# Side-chain swaps in a nanobody against ribosomal protein bL21

The target is large ribosomal subunit protein bL21 from Tropheryma whipplei: MFAVVKASGFQRLVEVGSVISIDPTNVDSGGFVHLPVLLLVDGAEVVSDPDKLRLARVSAKFLRKLRGPKVRIHKFKNKTGYHKRQGHRQGVYVFSVTSIERGD

The starting binder is a nanobody of 120 residues: DVQLVESGGGLVQAGGSLRLSCAASGFSSDDGSWYWGRQAPGKGREWVSFIEEKKKEIAYASSVKGRFTISRDNAKNTLYLQMNNLKPEDTALYYCAKVFYYEVHSRESWGQGTQVTVSS

Co-folded model of the target and the binder:
């Protein structure tokens, strides 16, 4: 079983155990995020119907943040150009997909 | 209107190879997903191979993994399935599908299919 979910504005193919990076987002009190399901592939069945997909659930557990300040410090310690590029590339959250459920 | 036309099917001996093509028209988007499905006589449809266009993420059904290769030609708006080491159980009508993604769901368009028959 796998699903295609919306993550950080992109479609991502995931299965249970997939490790994905997404832009920082709110997690629930247990450290989970729930990803919108756009397609579900379960055995012989490919599910695209909105009524069935509304019932589907993909949950992912927060693992860690990824940041790049160490690389940034070594690469740009004597340049002001890094400040002009501070608006690009922020950190990301890393998740592990824990469940994919049809809900029907 | 979205149109999908499969070709490249035929009769082949076990152990042989075929390359299926799916020519698409009626859209020009390079996002979404594509897949090959098949339907054997007296059986339900099953997915065979899947490609997510943007990230190039690929999945295969376990029965075809290592034997089939999905690929895409953006310039020709065409999907391919290279099928090697064919077996009699691969006999089916093979169809391609294009998947369009929306906020909380998807829509599929299918072709009519091309017959693949593998003799022993």
């Amino acid at each position: 079983m796998f699903a295609v979910v919306k993550a950080s504005g992109f479609q991502r193919l995931v299965e249970v155990g997939s490790v994905i990076s997404i832009d920082p987002t709110n997690v629930d009190s247990g450290g989970f995020v729930h990803l919108p399901v756009l397609l579900l592939v379960d055995g012989a069945e490919v599910v695209s119907d909105p009524d069935k997909l509304r019932l589907a659930r993909v949950s992912a557990k927060f693992l860690r943040k990824l940041r790049g300040p160490k690389v940034r410090i070594h690469k740009f310690k004597n340049k002001t150009g890094y400040h002009k590029r501070q608006g690009h590339r922020q950190g990301v959250y890393v998740f592990s997909v824990t469940s994919i459920e049809r809900g029907d | 209107d979205v149109q999908l036309v499969e070709s490249g099917g035929g009769l082949v001996q076990a152990g042989g190879s075929l390359r299926l093509s799916c020519a698409a028209s009626g859209f020009s988007s390079d996002d979404g997903s594509w897949y090959w499905g098949r339907q054997a006589p007296g059986k339900g449809r099953e997915w065979v191979s899947f490609i997510e266009e943007k990230k190039k993420e690929i999945a295969y059904a376990s029965s075809v993994k290592g034997r089939f290769t999905i690929s895409r030609d953006n310039a020709k708006n065409t999907l391919y399935l290279q099928m090697n080491n064919l077996k009699p159980e691969d006999t089916a009508l093979y169809y391609c599908a294009k998947v369009f993604y929306y906020e909380v769901h998807s829509r599929e368009s299918w072709g009519q299919g091309t017959q693949v028959t593998v003799s022993s």

The site lies mostly on the target's β-strands. It offers hydrophobic side chains, including F2, V4, L13, L38, L39 and V46, alongside the polar Q11 and the positively charged R12. The target's S48 sits in a loop, and its P50 and L53 in a helix. The nanobody meets this surface mainly through its CDR2 and CDR3 loops, with help from CDR1 and the framework. Numbering is sequential along each chain and follows no antibody scheme.

All structures and outcomes here are computed predictions, untested by experiment. Each mutant is compared with the working design, the best sequence so far, from which it is made.

## H105D

The binder's H105, in CDR3, rests against the target's P50. The H105D form is predicted to perform worse against the target than the working design.

The mutant has no reliable placement on the target. One plausible reading is that a short, charged aspartate cannot replace a flat ring lying against a proline.

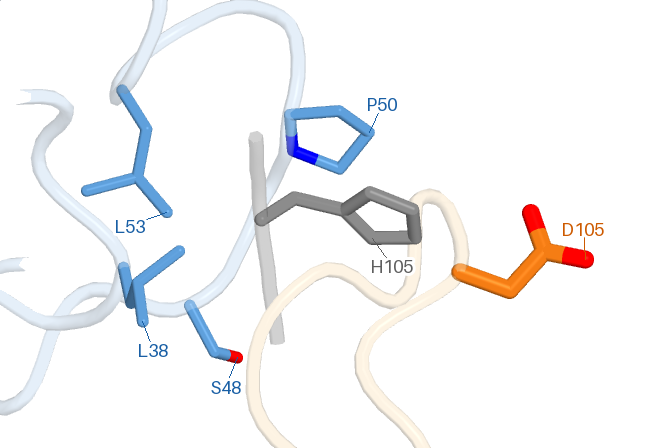
H105D laid onto the earlier design's pose, with the old side chain in gray, the new one in orange and the target's L38, S48, P50 and L53 in blue. Dashes in these pictures mark polar contacts in a single prediction; the text counts only contacts that most of the models share.

## Y102R

Y102, also in CDR3, only grazes the target's L38. If arginine is introduced, the predicted verdict for binding is impairment.

No dependable complex emerges, and so faint an original contact does not explain the loss.

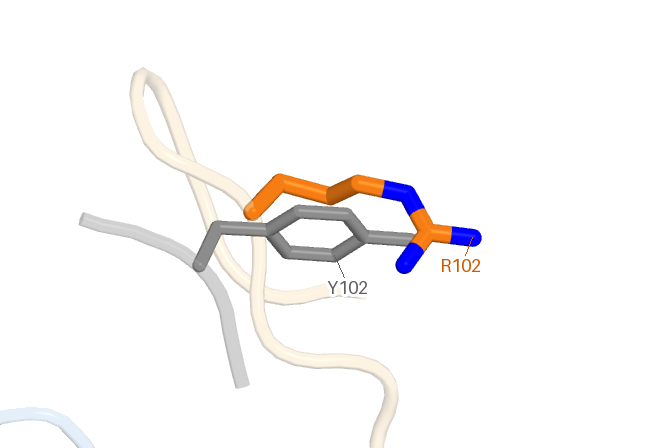
Y102R, with no target residue close enough to be drawn.

## S106D

S106 in CDR3 hydrogen-bonds to the backbone of the target's L38, while its own backbone bonds to that of the target's S48. Once S106D is introduced, the nanobody is expected to become a weaker binder.

Its position on the target becomes uncertain. A serine this close to the target's main chain may leave little room for a carboxylate, which also cannot donate a hydrogen bond as a hydroxyl does.

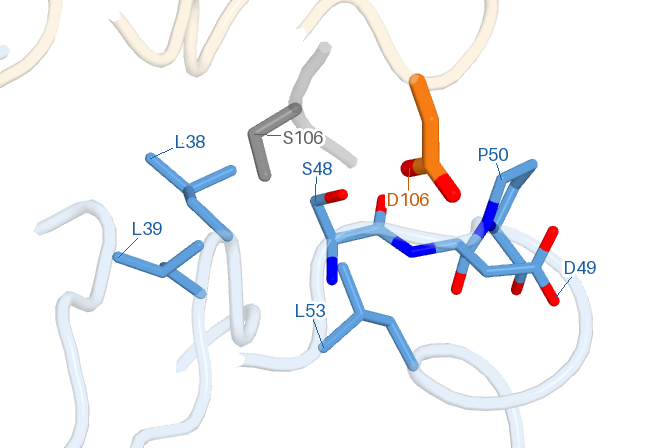
S106D laid onto the earlier design's pose, with the target's L38, L39, S48, D49, P50 and L53.

## S106K

This swap replaces the same serine, between the target's L38 and S48, with lysine. Modelled binding under S106K is impaired.

Again there is no trustworthy arrangement to inspect. Since both charges fare poorly, the likelier problem is added bulk or the missing hydroxyl.

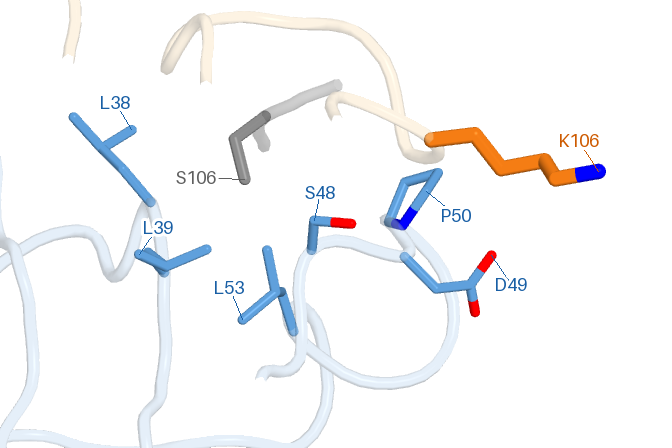
S106K laid onto the earlier design's pose, among the target's L38, L39, S48, D49, P50 and L53.

## V104D

V104 in CDR3 lightly brushes the target's V37, L38 and L53. Were the binder to take on V104D, the predicted result would be an improvement in binding, so this mutant becomes the working design.

D104 skims the same residues and the target's P50, and these contacts do not explain the gain. Perhaps a marginal position remains partly in water, which suits aspartate, or aspartate favors a useful loop shape.

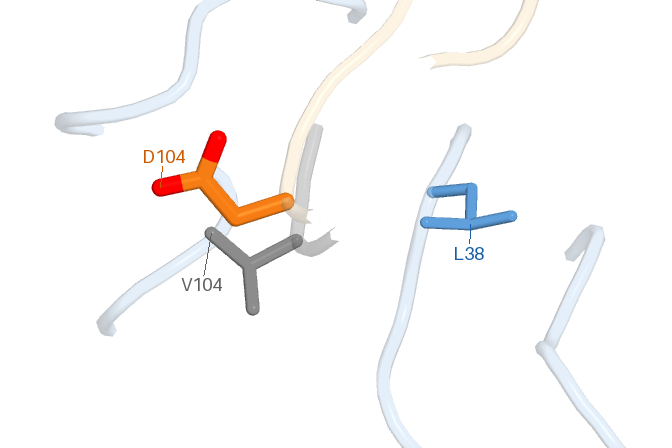
V104D beside the target's L38.

## Y101H

Y101 in CDR3 lies against the target's V4, Q11 and L38. If it were changed to histidine, predicted binding would be severely compromised.

The mutant finds no convincing fit. Tyrosine's broad ring can cover aliphatic side chains, and the smaller, more polar imidazole probably covers them less well.

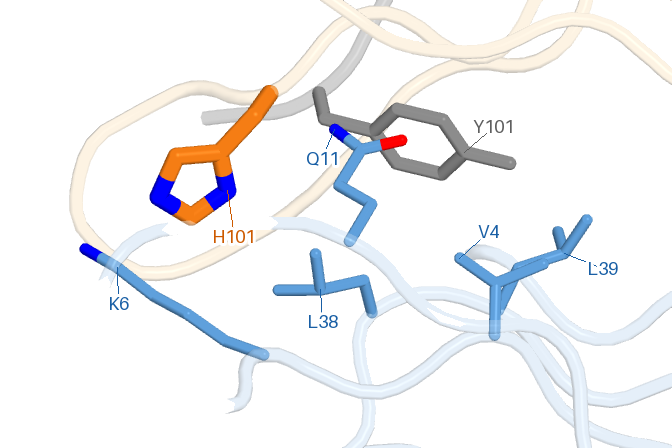
Y101H with the target's V4, K6, Q11, L38 and L39.

## E57R

In the working design, E57 of CDR2 forms a salt bridge with the target's R12, hydrogen-bonds to the backbone of its L13 and presses against both residues. The E57R form is predicted to perform far worse.

No binding geometry is well supported. The swap would put a positive charge beside the target's arginine, presumably turning attraction into repulsion.

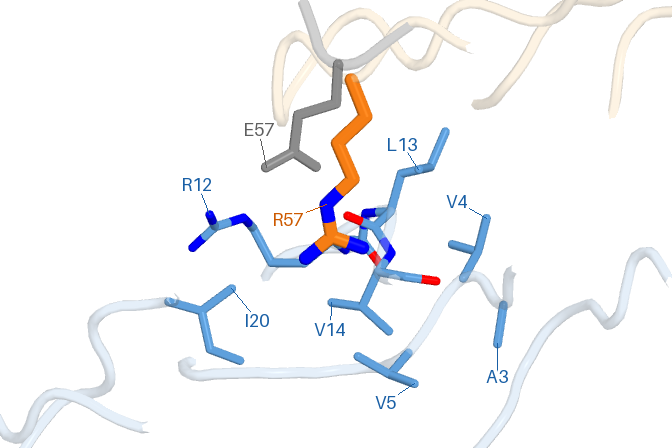
E57R laid onto the earlier design's pose, with target residues including V4, R12, L13 and V14.

## D104I

The binder's D104 makes only glancing contact with the target's V37, L38, P50 and L53. If isoleucine is introduced, the computed verdict for binding is impairment, and aspartate stays.

I104 brushes the target's V37, L38 and L53, much as valine does. Both branched hydrophobic residues rank below aspartate, perhaps because neither buries enough surface here to benefit from its nonpolar neighbors.

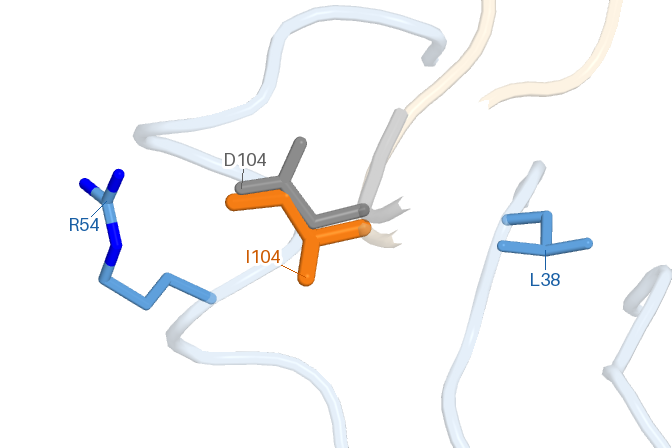
D104I with the target's L38 and R54.

## E57W

Tryptophan replaces the glutamate that pairs with the target's R12 and bonds to the backbone of its L13. Once E57W is introduced, the nanobody becomes a weaker binder in the prediction.

W57 still lies against both residues, but the salt bridge and hydrogen bond are gone. Elsewhere, the binder's F50, E52 and K55 lose their packing against the target's V4, Q11 and R12, respectively. The binder's Y101 gains contact with the target's L39, and its S106 gains a main-chain hydrogen bond with the target's L38. The rearranged contacts apparently cannot repay the lost polar interactions.

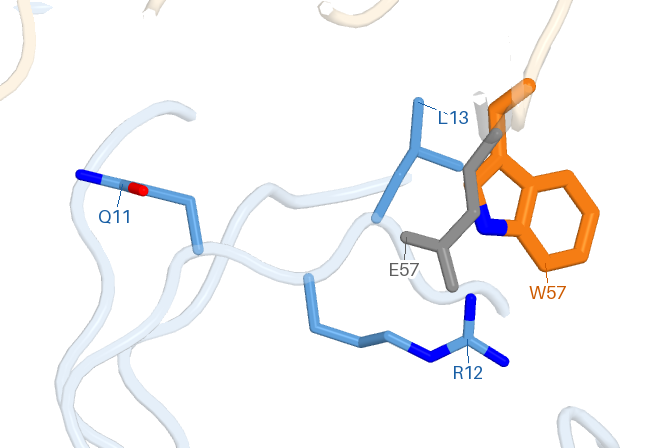
E57W with the target's Q11, R12 and L13.

## Y101N

Asparagine takes the place of the binder's tyrosine that spans the target's V4, Q11 and L38. Predicted binding under Y101N is greatly impaired.

The mutant cannot be placed with confidence. Together with the histidine result, this suggests that the position needs a large, mostly nonpolar surface, and that hydrogen-bonding ability alone is not enough.

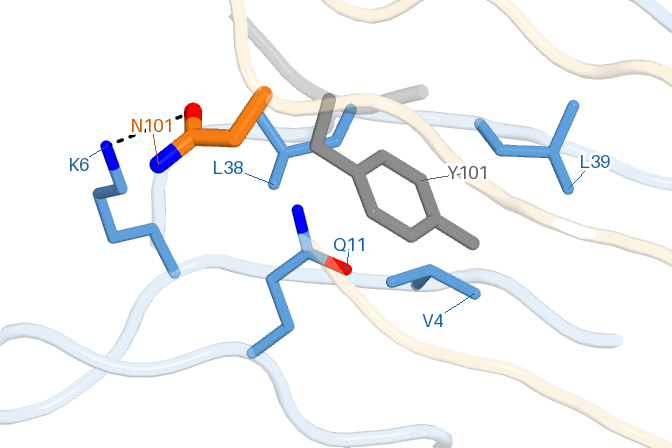
Y101N with the target's V4, K6, Q11, L38 and L39.

## E57H

Here the binder's E57, partner of the target's R12 and L13, becomes histidine. Were the binder to take on this swap, the expected result would be a large loss of binding.

The complex is too uncertain to read contacts from. Histidine is mostly neutral and has a shorter reach than glutamate, so it likely offers the target's arginine little in place of the salt bridge.

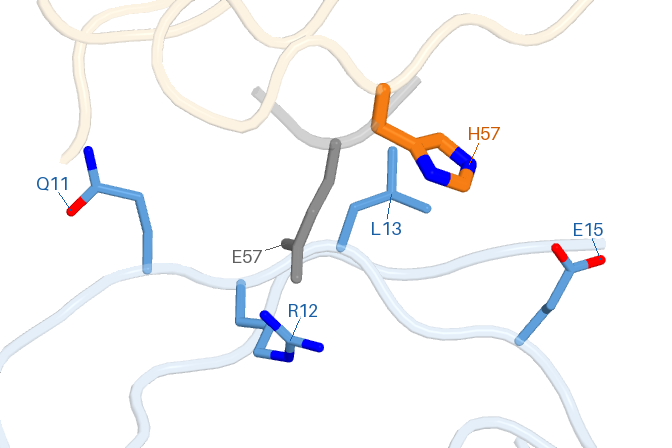
E57H with the target's Q11, R12, L13 and E15.

## F50V

F50 in CDR2 nestles among the target's F2, V4, L13 and L39. If F50V were made, binding would be expected to suffer badly.

No clear binding mode remains. Valine is hydrophobic too, but probably cannot reach across this patch, leaving a gap where the phenyl ring sits.

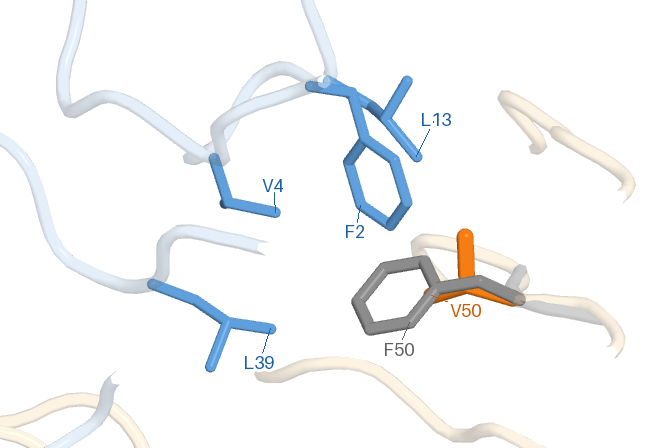
F50V with the target's F2, V4, L13 and L39.

## E57T

This swap puts threonine where the binder's glutamate reaches the target's R12 and the backbone of its L13. The E57T form is computed to perform far worse than the working design.

Its placement is unresolved. Threonine is polar, but it is uncharged and probably too short to reproduce either interaction.

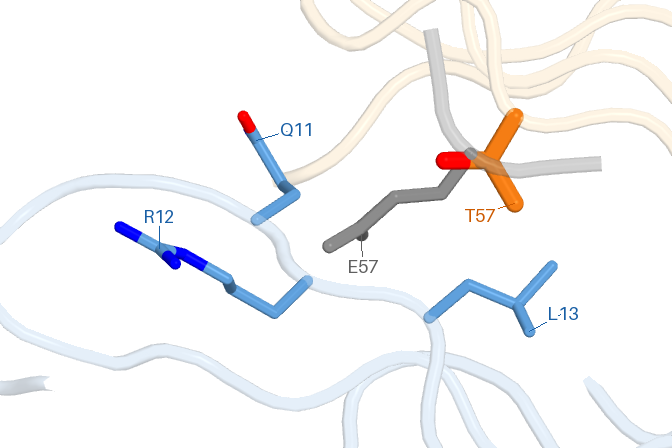
E57T with the target's Q11, R12 and L13.

## D31K

D31 in CDR1 has no lasting contact with the target. If lysine is introduced, the predicted verdict for binding is essentially no change, and the working design keeps D31.

K31 makes no consistent contact either. Even a charge reversal seems to matter little where the side chain has no partner.

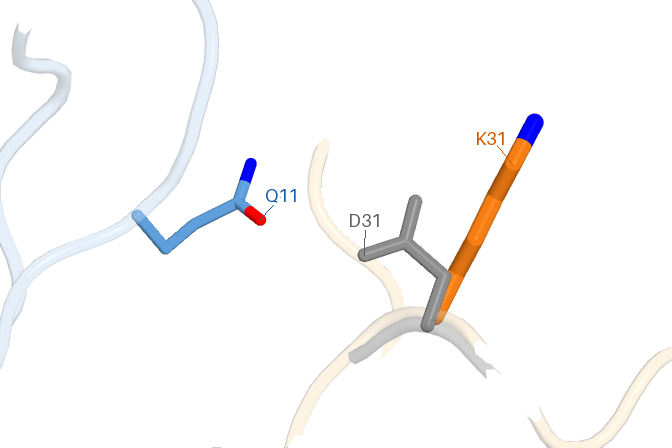
D31K with the target's Q11.

## E57Q

Glutamine has nearly the shape of the binder's E57, which engages the target's R12 and L13, but carries no charge. Once E57Q is introduced, the nanobody is predicted to become a much weaker binder.

Q57 keeps both the backbone hydrogen bond and the packing with the target's L13. It loses its hold on the target's R12, as does the binder's K55. With shape and hydrogen bond preserved, this is the clearest sign that the charge itself matters. Tryptophan may lose less because it still lies against that arginine.

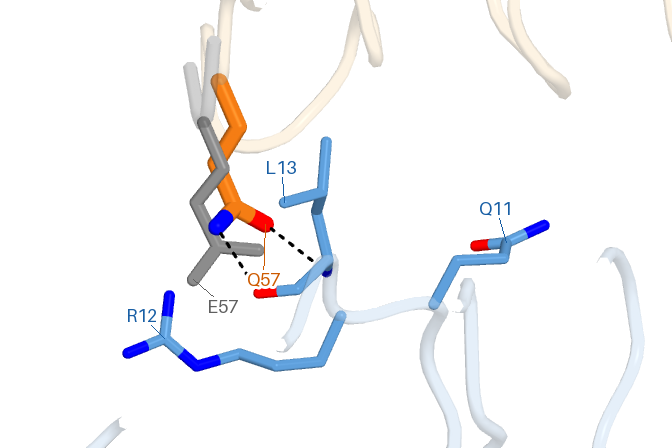
E57Q with the target's Q11, R12 and L13.

## V99L

V99 in CDR3 sits against the target's L39. Computed binding under V99L is strongly impaired.

The mutant settles into no reliable orientation. Leucine adds just one carbon and moves the branch point outward, so the result suggests a snug space that is sensitive to shape.

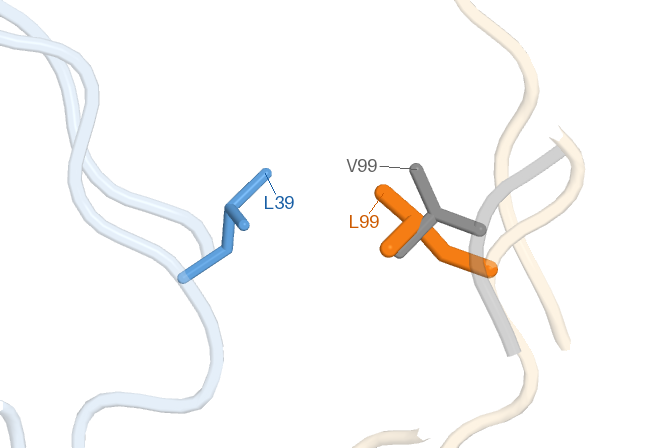
V99L beside the target's L39.

## S106G

Glycine removes the side chain of the binder's S106, a residue bonded to the backbones of the target's L38 and S48. Were the binder to take on S106G, the modelled result would be a loss of binding strength.

G106 makes a main-chain hydrogen bond with the target's L38, but the link to its S48 is gone. Bulk alone therefore cannot explain this position. All three replacements lack serine's hydroxyl, which may help hold the loop in register.

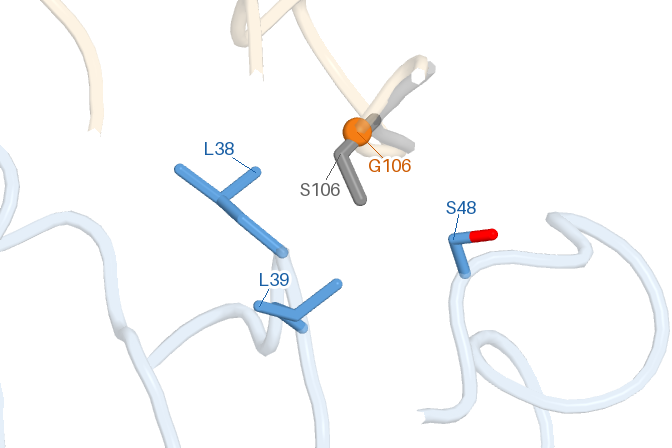
S106G with the target's L38, L39 and S48.

## A59W

A59 in CDR2 touches the target's F2. If A59W were made, predicted binding would be heavily compromised.

No credible complex results. The binder's W47 and F50 already gather around the same phenylalanine, so there is probably room for a methyl group but not an indole.

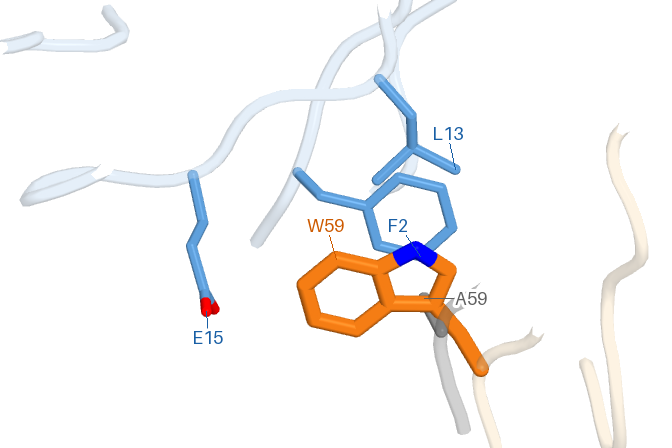
A59W with the target's F2, L13 and E15.

## E108Q

E108 in CDR3 hydrogen-bonds to the target's S48. The E108Q form is predicted to perform far better than the working design, and takes its place.

Q108 keeps that bond, adds another to the backbone of the target's V46 and rests against that valine. The binder's S106 also gains a hydrogen bond to the target's S48. The likely reason is that an amide can donate a hydrogen bond to a backbone carbonyl, whereas a carboxylate can only accept. A neutral group also costs less to withdraw from water.

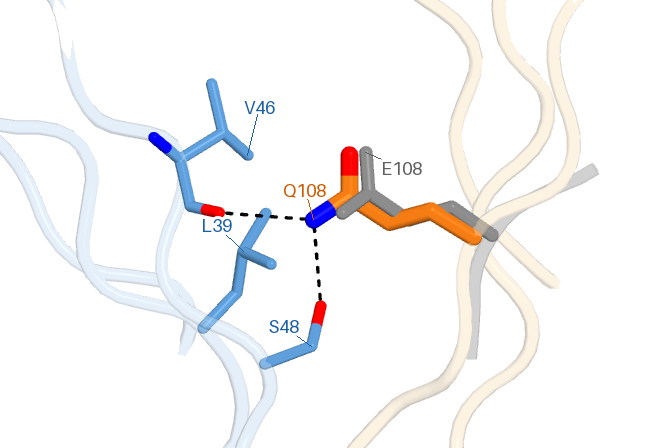
E108Q with the target's L39, V46 and S48.

## V104D with E108Q

The best design overall carries V104D and E108Q: DVQLVESGGGLVQAGGSLRLSCAASGFSSDDGSWYWGRQAPGKGREWVSFIEEKKKEIAYASSVKGRFTISRDNAKNTLYLQMNNLKPEDTALYYCAKVFYYEDHSRQSWGQGTQVTVSS

It is predicted to bind far better than the starting nanobody, although confidence in its modelled interface is only moderate.

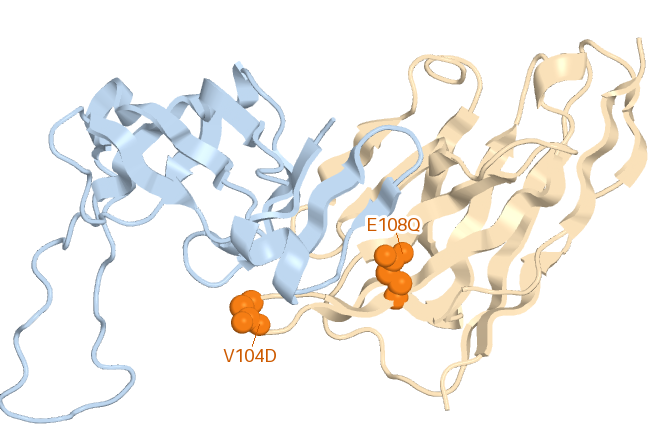
The whole final complex, with the target in pale blue, the binder in pale orange and the side chains changed by V104D and E108Q as orange spheres.

## What this target wants from a binder

The predictions favor large aromatic residues at binder positions 50 and 101, covering the target's hydrophobic strands, with closely fitting small residues, A59 and V99, beside them. Shrinking the aromatics or enlarging the small residues is very costly in the swaps tried. The binder's Y35 and W47 also lie on hydrophobic target residues, but no mutant tests them.

Among polar contacts, the predictions favor glutamate at binder position 57, facing the target's R12, and glutamine at 108, facing the backbone of the target's V46. The same glutamate-to-glutamine swap has opposite effects at these sites, so the choice between charge and amide should follow the partner.

Elsewhere in CDR3, they favor serine at 106, histidine at 105 and tyrosine at 102, where the charged replacements tried are best avoided, as is glycine at 106. At 104 they prefer aspartate to valine or isoleucine, even though the nearby target residues are hydrophobic.